Scientist: A phenylalanine on one of the target's helices sits in the middle of this site, ringed by binder side chains. The target is a DUF5678 domain-containing protein from Candidatus Woykebacteria, and the design is an 84-residue minibinder.

Target: MPTDSDRDESSAGEDPSRIWTSLAGREEVLSMEQFRVDCEWTSSHYRELQGQYPRCWVAVYQGQVVATNKRDQASLIRTLQSKGLPLEQVVVRYIHAKGEGRSQILLRAA

Starting design: DPSGRKIAVMKDDEKGWVMVMVEMEMTAEEVRKKFAKLLEELPDAPMRLLQKKDGGRHILMVLAKYEDNIEEIIEAIEKIINED

In silico complex, binder last:
């Protein structure tokens, strides 16, 4: 059965970071790691964020909220630009009020 | 050129997240417009936009949860990225 393993399960147990590295250089991989860290910070502090920024778009940089906007995400992006904050360095997320159900990622069924 | 677009998916089963990364060849202004639309369409997914040093390529990073429908997320991204 050696040729039956031509189905090669390596992509299932394969290191996806090798594919990512072929798409991006070392700096992009490091940016991905910083993005992940700030996402984890946001998740672990979500309850506090709900108290401070309910119904608000926030930008997180290195474990800090650096910009907010209550209207929409486009206004938040303009706020970041006007403050000279690099858009490539922040995680952007909407914060729901406490007691409101979190939206699932909004995907339409085809 | 849609053939110039590259998509990579990374999963972390232990932490329960999935990261979708999309390389796009477009202007910074065009990509910022697409980014704003993506945030509106996927408001609960944290996102980041990275400009590569050559100035003409960009990488969108979207973090999803393991329970999300990743295929639908990718379809939404592709729909918005490919809009005129």
């Amino acid at each position: 059965m050696p040729t039956d393993s031509d189905r090669d399960e390596s992509s299932a147990g394969e290191d996806p970071s090798r594919i990512w590295t072929s798409l991006a250089g070392r700096e992009e991989v490091l940016s991905m790691e910083q993005f992940r860290v700030d996402c984890e910070w946001t998740s672990s502090h979500y309850r506090e964020l709900q108290g401070q920024y309910p119904r608000c778009w926030v930008a997180v940089y290195q474990g800090q909220v650096v910009a907010t906007n209550k209207r929409d995400q486009a206004s938040l992006i303009r706020t970041l630009q006007s403050k000279g904050l690099p858009l490539e360095q922040v995680v952007v997320r909407y914060i729901h009020a406490k007691g409101e159900g979190r939206s699932q990622i909004l995907l339409r069924a085809a | 050129d849609p053939s110039g677009r590259k998509i990579a998916v990374m999963k972390d089963d232990e932490k329960g997240w999935v990261m979708v990364m999309v390389e796009m060849e477009m202007t910074a202004e065009e990509v910022r417009k697409k980014f704003a639309k993506l945030l509106e369409e996927l408001p609960d997914a944290p996102m980041r936009l990275l400009q590569k040093k050559d100035g003409g390529r960009h990488i969108l990073m979207v973090l999803a949860k393991y329970e999300d429908n990743i295929e639908e997320i990718i379809e939404a991204i592709e729909k918005i990225i490919n809009e005129d």

Colleague: Every structure and every effect on binding here is computed, not measured. That phenylalanine is target F35, and the binder's sheet covers it along with nearby W20 and M32.

Scientist: What happens with F35I and K65E in the binder?

Colleague: Predicted affinity decreases. The binder's own F35, on its first helix, rests against target I77 and L87, which isoleucine may cover less well. K65 lies near target R102, so glutamate should ease a repulsion, but this variant cannot be placed reliably on the target, leaving its contacts unknown.

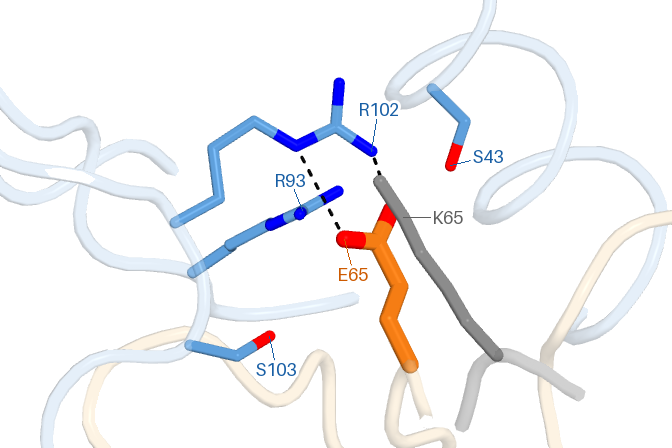
K65E near target R93 and R102, with the old side chain gray, the new one orange and target residues blue. Throughout, dashed lines are the polar contacts of just the one model drawn; the text counts only contacts that most of the models share.

Scientist: And P43M with L63W?

Colleague: This pair lowers predicted affinity. Binder P43, in a loop, touches target W57, while L63, on the fourth strand, meets target F35 and C39. The new pose is uncertain, but losing proline could loosen the loop, and tryptophan could crowd the interface.

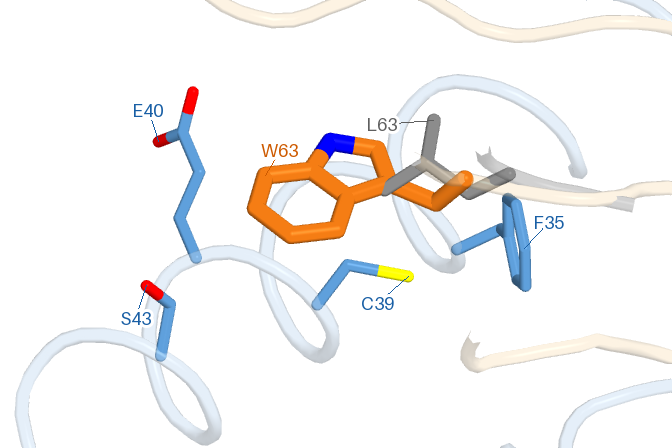
L63W with target F35, C39, E40 and S43.

Scientist: What about L49I and Q51E?

Colleague: Predicted affinity falls. Both lie on the binder's third strand, grazing target E88, with L49 also near target L87. No dependable pose emerges, though a new negative charge beside E88 is a plausible cost.

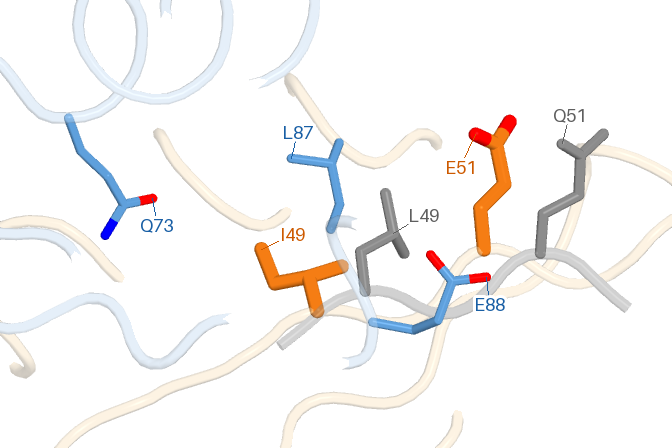
L49I and Q51E with target Q73, L87 and E88.

Scientist: How does D44K with L49Q fare?

Colleague: It decreases predicted affinity relative to the start. Binder D44, in a loop, hydrogen-bonds to target H96 and the backbone of S103. Lysine's side chain cannot accept hydrogen bonds, and glutamine makes position 49 polar beside target L87. Either could matter, since the variant's placement is unresolved.

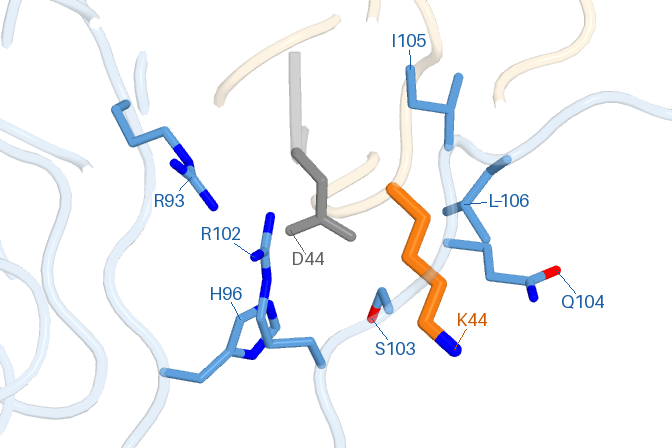
D44K near target R93, H96 and S103, with the variant laid onto the earlier design's pose.

Scientist: What do M10L and L63Q do?

Colleague: Predicted affinity increases, and this variant becomes the running best. On the binder's first strand, leucine keeps methionine's contacts with target P16 and M32, while Q63 still lies against target F35 and C39. Elsewhere, binder D44 gains a backbone hydrogen bond to target R93 but loses its packing against S103, and binder D68 leaves target I105. With their own partners unchanged, neither replacement clearly explains the gain.

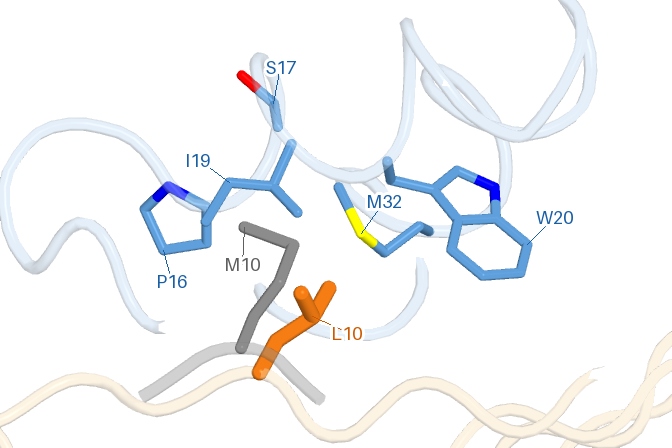
M10L among target P16, W20 and M32.

Scientist: Building on that, L10V and P46I?

Colleague: Predicted affinity decreases sharply. Valine may be too short to reach target P16 and M32, as both leucine and methionine do. Binder P46 sits against target C39 and R93, and its ring may shape the loop before the third strand. Both are inferences, as the modelled complex is unreliable.

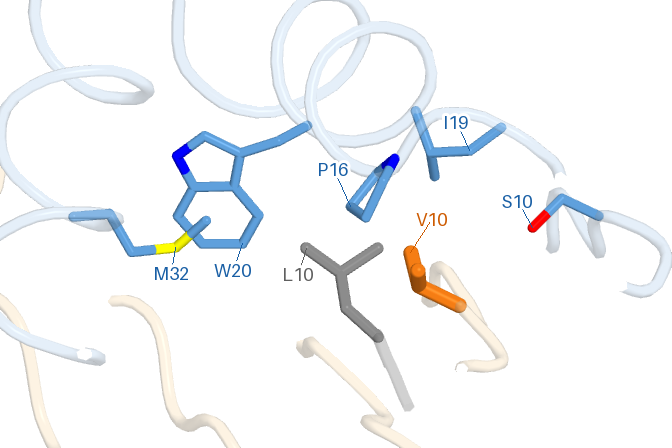
L10V among target P16, W20 and M32.

Scientist: What of M61A and Q63E?

Colleague: They reduce predicted affinity. Binder M61 reaches from the fourth strand to target S31, M32 and F35, so alanine would probably leave a gap. Glutamate at 63 would put a charge against target F35 and C39, where neutral glutamine fits. There is no trustworthy pose to check either idea against.

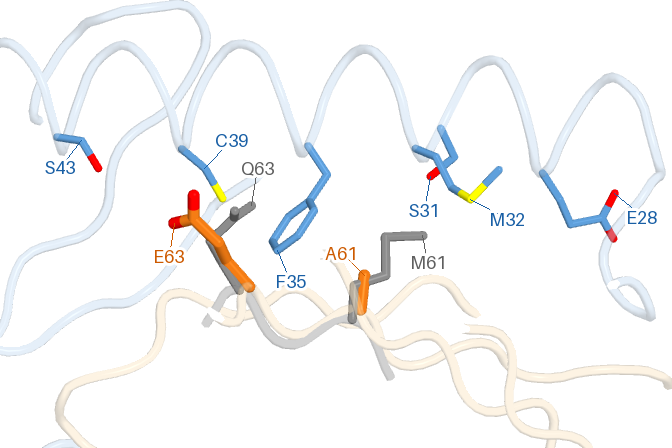
M61A and Q63E facing target S31, M32, F35 and C39.

Scientist: And M19A with Q51R?

Colleague: The result is a large decrease in predicted affinity, with no convincing placement. Binder M19, on the second strand, spans target M32, F35 and R36, and alanine removes most of that nonpolar bulk. Arginine at 51 might suit target E88, but its separate effect is unknown.

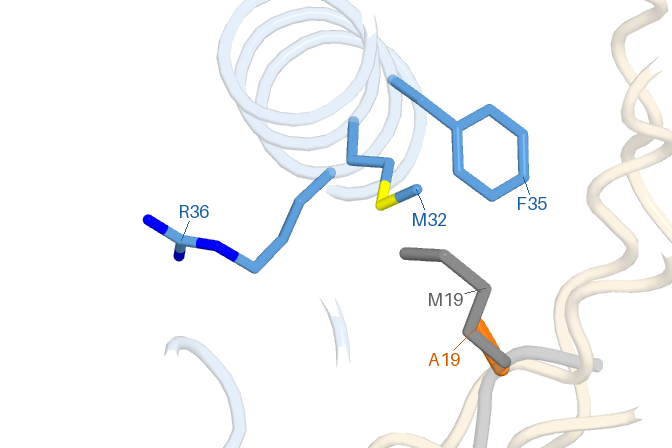
M19A with target M32, F35 and R36.

Scientist: What follows from K52A and K53R?

Colleague: Predicted affinity goes down. Binder K52 ends the third strand against target E28, and K53, in the next loop, forms a salt bridge with target E27. Alanine removes a positive charge from this acidic patch, while arginine keeps one but changes its shape. Whether the bridge survives is unclear, because the pose is doubtful.

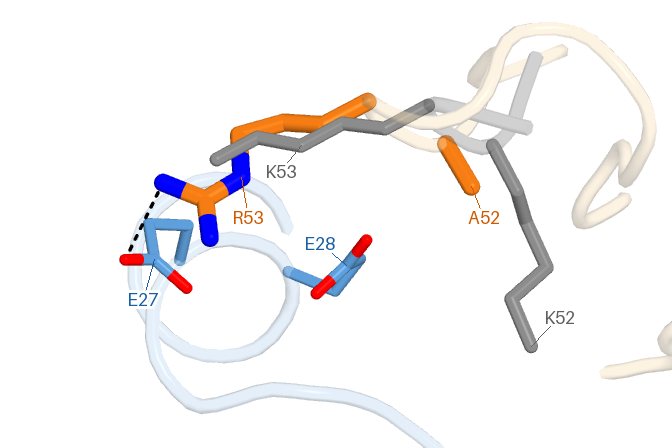
K52A and K53R beside target E27 and E28.

Scientist: How about P46L and M47F?

Colleague: Predicted affinity is lower than for the running best. Binder M47 forms a backbone hydrogen bond with target V92, next to where P46 meets target C39 and R93. The new geometry is uncertain, but leucine, like isoleucine earlier, removes the proline ring and could disturb that pairing.

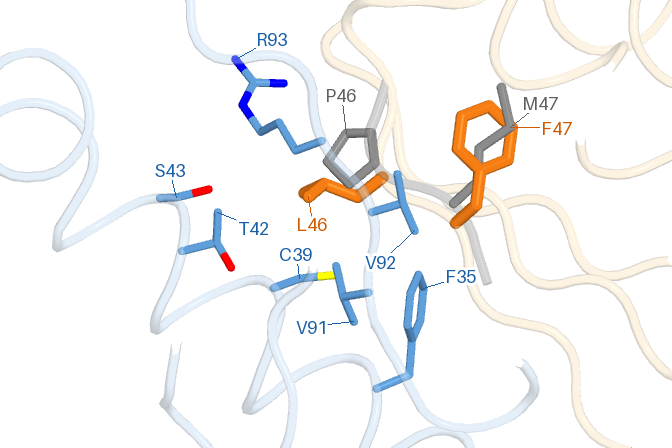
P46L and M47F near target C39, V92 and R93.

Scientist: What about L39Q and P43K?

Colleague: Predicted affinity is essentially unchanged, so the running best stays. On the binder's first helix, Q39 keeps leucine's contacts with target W57, Q73 and V92 and adds a hydrogen bond to Q73. K43 keeps proline's contacts with target W57 and Y94, including the backbone bond to Y94, so proline is not indispensable there. Binder R48 gains contact with target S31, but K53 loses its salt bridge to target E27, perhaps offsetting the gains.

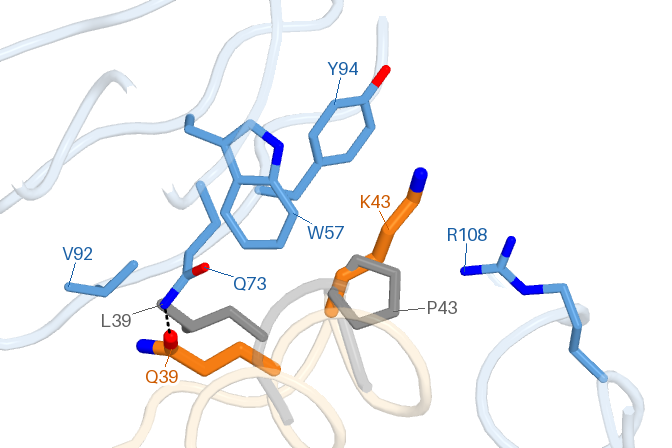
L39Q and P43K with target W57, Q73, V92 and Y94.

Scientist: And D68V with K79V?

Colleague: Here predicted affinity decreases. Binder D68, in a loop, only brushes target L106 and L107, whereas valine settles against L106. On the second helix, position 79 loses its faint contact with target A110. Binder F35 also gains contact with target V92, so the contacts do not explain the decline.

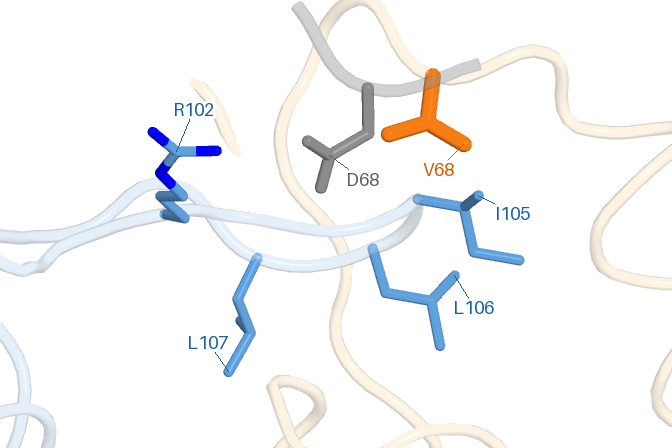
D68V near target I105, L106 and L107.

Scientist: What happens with R5Y and D68L?

Colleague: Predicted affinity drops steeply, and the pose becomes unreliable. Binder R5, in the opening loop, has no lasting target contact, and D68 is marginal. Both replacements trade charge for hydrophobic bulk, which might unsettle the binder itself, but the interface offers no clear reason.

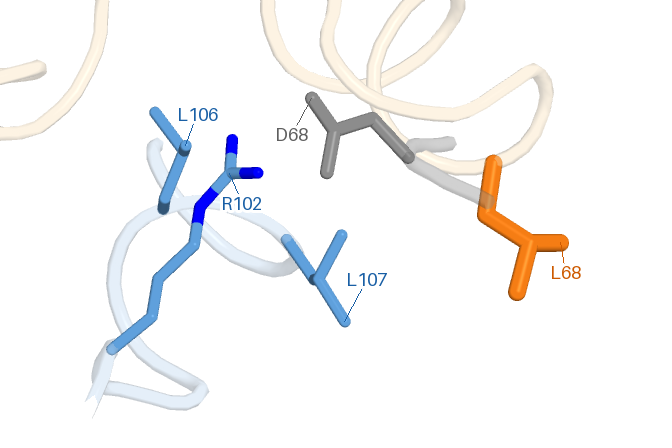
D68L near target R102, L106 and L107, with the variant laid onto the earlier design's pose.

Scientist: How do I59N and E78D compare?

Colleague: They bring a decrease in predicted affinity. Binder I59, on the fourth strand, lies against target W20 and E28, and polar asparagine probably suits the tryptophan ring less well. E78 has no regular target contact, though aspartate could weaken its helix. The variant's own contacts cannot be read with confidence.

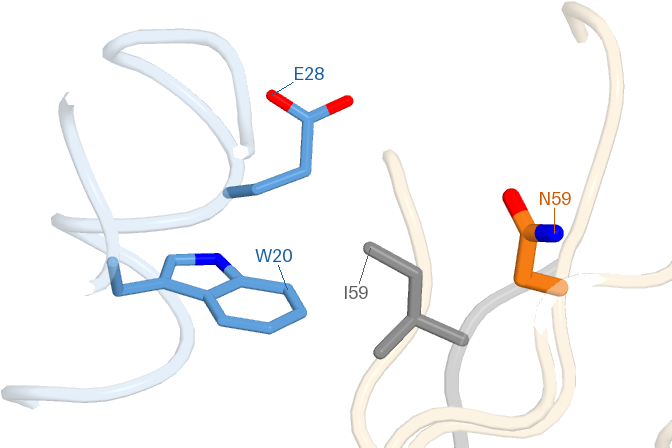
I59N beside target W20 and E28, with the variant laid onto the earlier design's pose.

Scientist: And W17Y with P43K?

Colleague: A large fall in predicted affinity results, without a credible pose. Binder W17, on the second strand, only skims target E40 in the running best. K43 keeps its contacts with target W57 and Y94 when paired with L39Q, which casts suspicion on W17Y, perhaps through the binder's own packing. The differing partners leave that unproven.

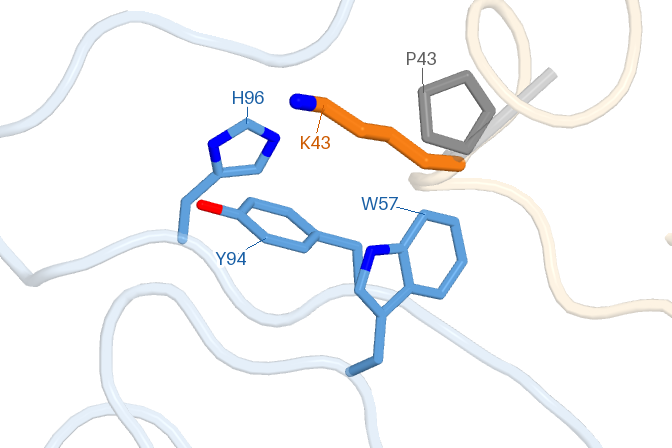
P43K with target W57, Y94 and H96.

Scientist: What do I7H and E40N do?

Colleague: Predicted affinity increases greatly, making this the running best. On the binder's first strand, I7 has no stable target contact, whereas H7 makes a backbone hydrogen bond with target W20. On the first helix, E40 scarcely reaches target W57 and Q73, but the shorter, neutral N40 rests against Q73.

Binder D44 also gains a salt bridge with target R93, while binder F35 and R48 reach target V92 and V91, respectively. Packing is lost between binder D44 and target H96, binder I59 and target E28, and binder M61 and target S31. The interface may settle into a better fit, but neither replacement can take the credit alone.

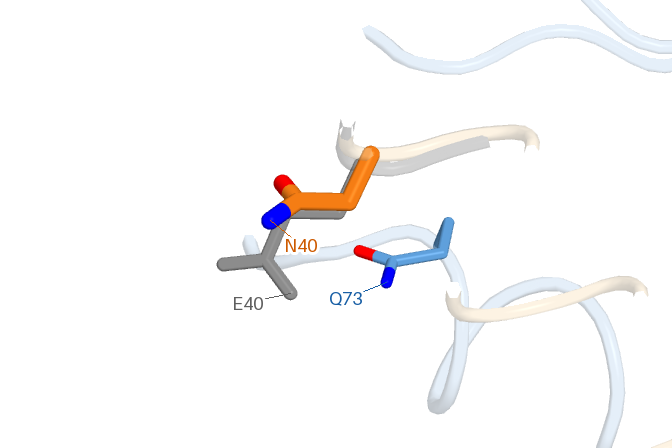
E40N beside target Q73.

Scientist: Which design is best overall, and what does this target want?

Colleague: The best carries I7H, M10L, E40N and L63Q. Its predicted affinity is far above that of the start, and its modelled interface is confident.

Final design: DPSGRKHAVLKDDEKGWVMVMVEMEMTAEEVRKKFAKLLNELPDAPMRLLQKKDGGRHILMVQAKYEDNIEEIIEAIEKIINED

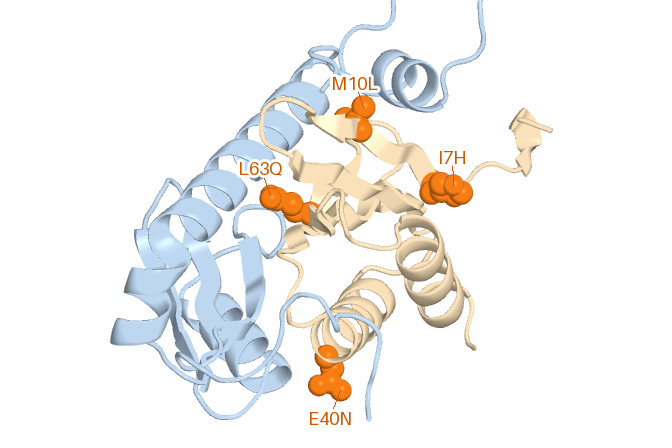
The whole final complex, with the target pale blue, the binder pale orange and side chains that differ from the start as orange spheres.

Colleague: The predictions favor nonpolar cover for target W20, M32 and F35, supplied by binder M19, M21, I59 and M61, with leucine at 10 and neutral glutamine at 63 alongside. Binder F35 and L39 cover target L87, V92 and W57, though glutamine also fits at 39. Backbone bonds join binder positions 43, 47 and 49 to target Y94, V92 and L87, with proline retained at 46.

Among polar contacts, they favor binder H7 at target W20, N40 at target Q73, an acidic D44 at target R93 and H96, R48 bonding to target S31 and E88, and lysine by target E27 and E28. They disfavor variants that shrink the central nonpolar side chains, put bulk or charge at 63, replace P46 or W17, or make 68 hydrophobic. Because the replacements come in pairs, each single-position preference remains an inference.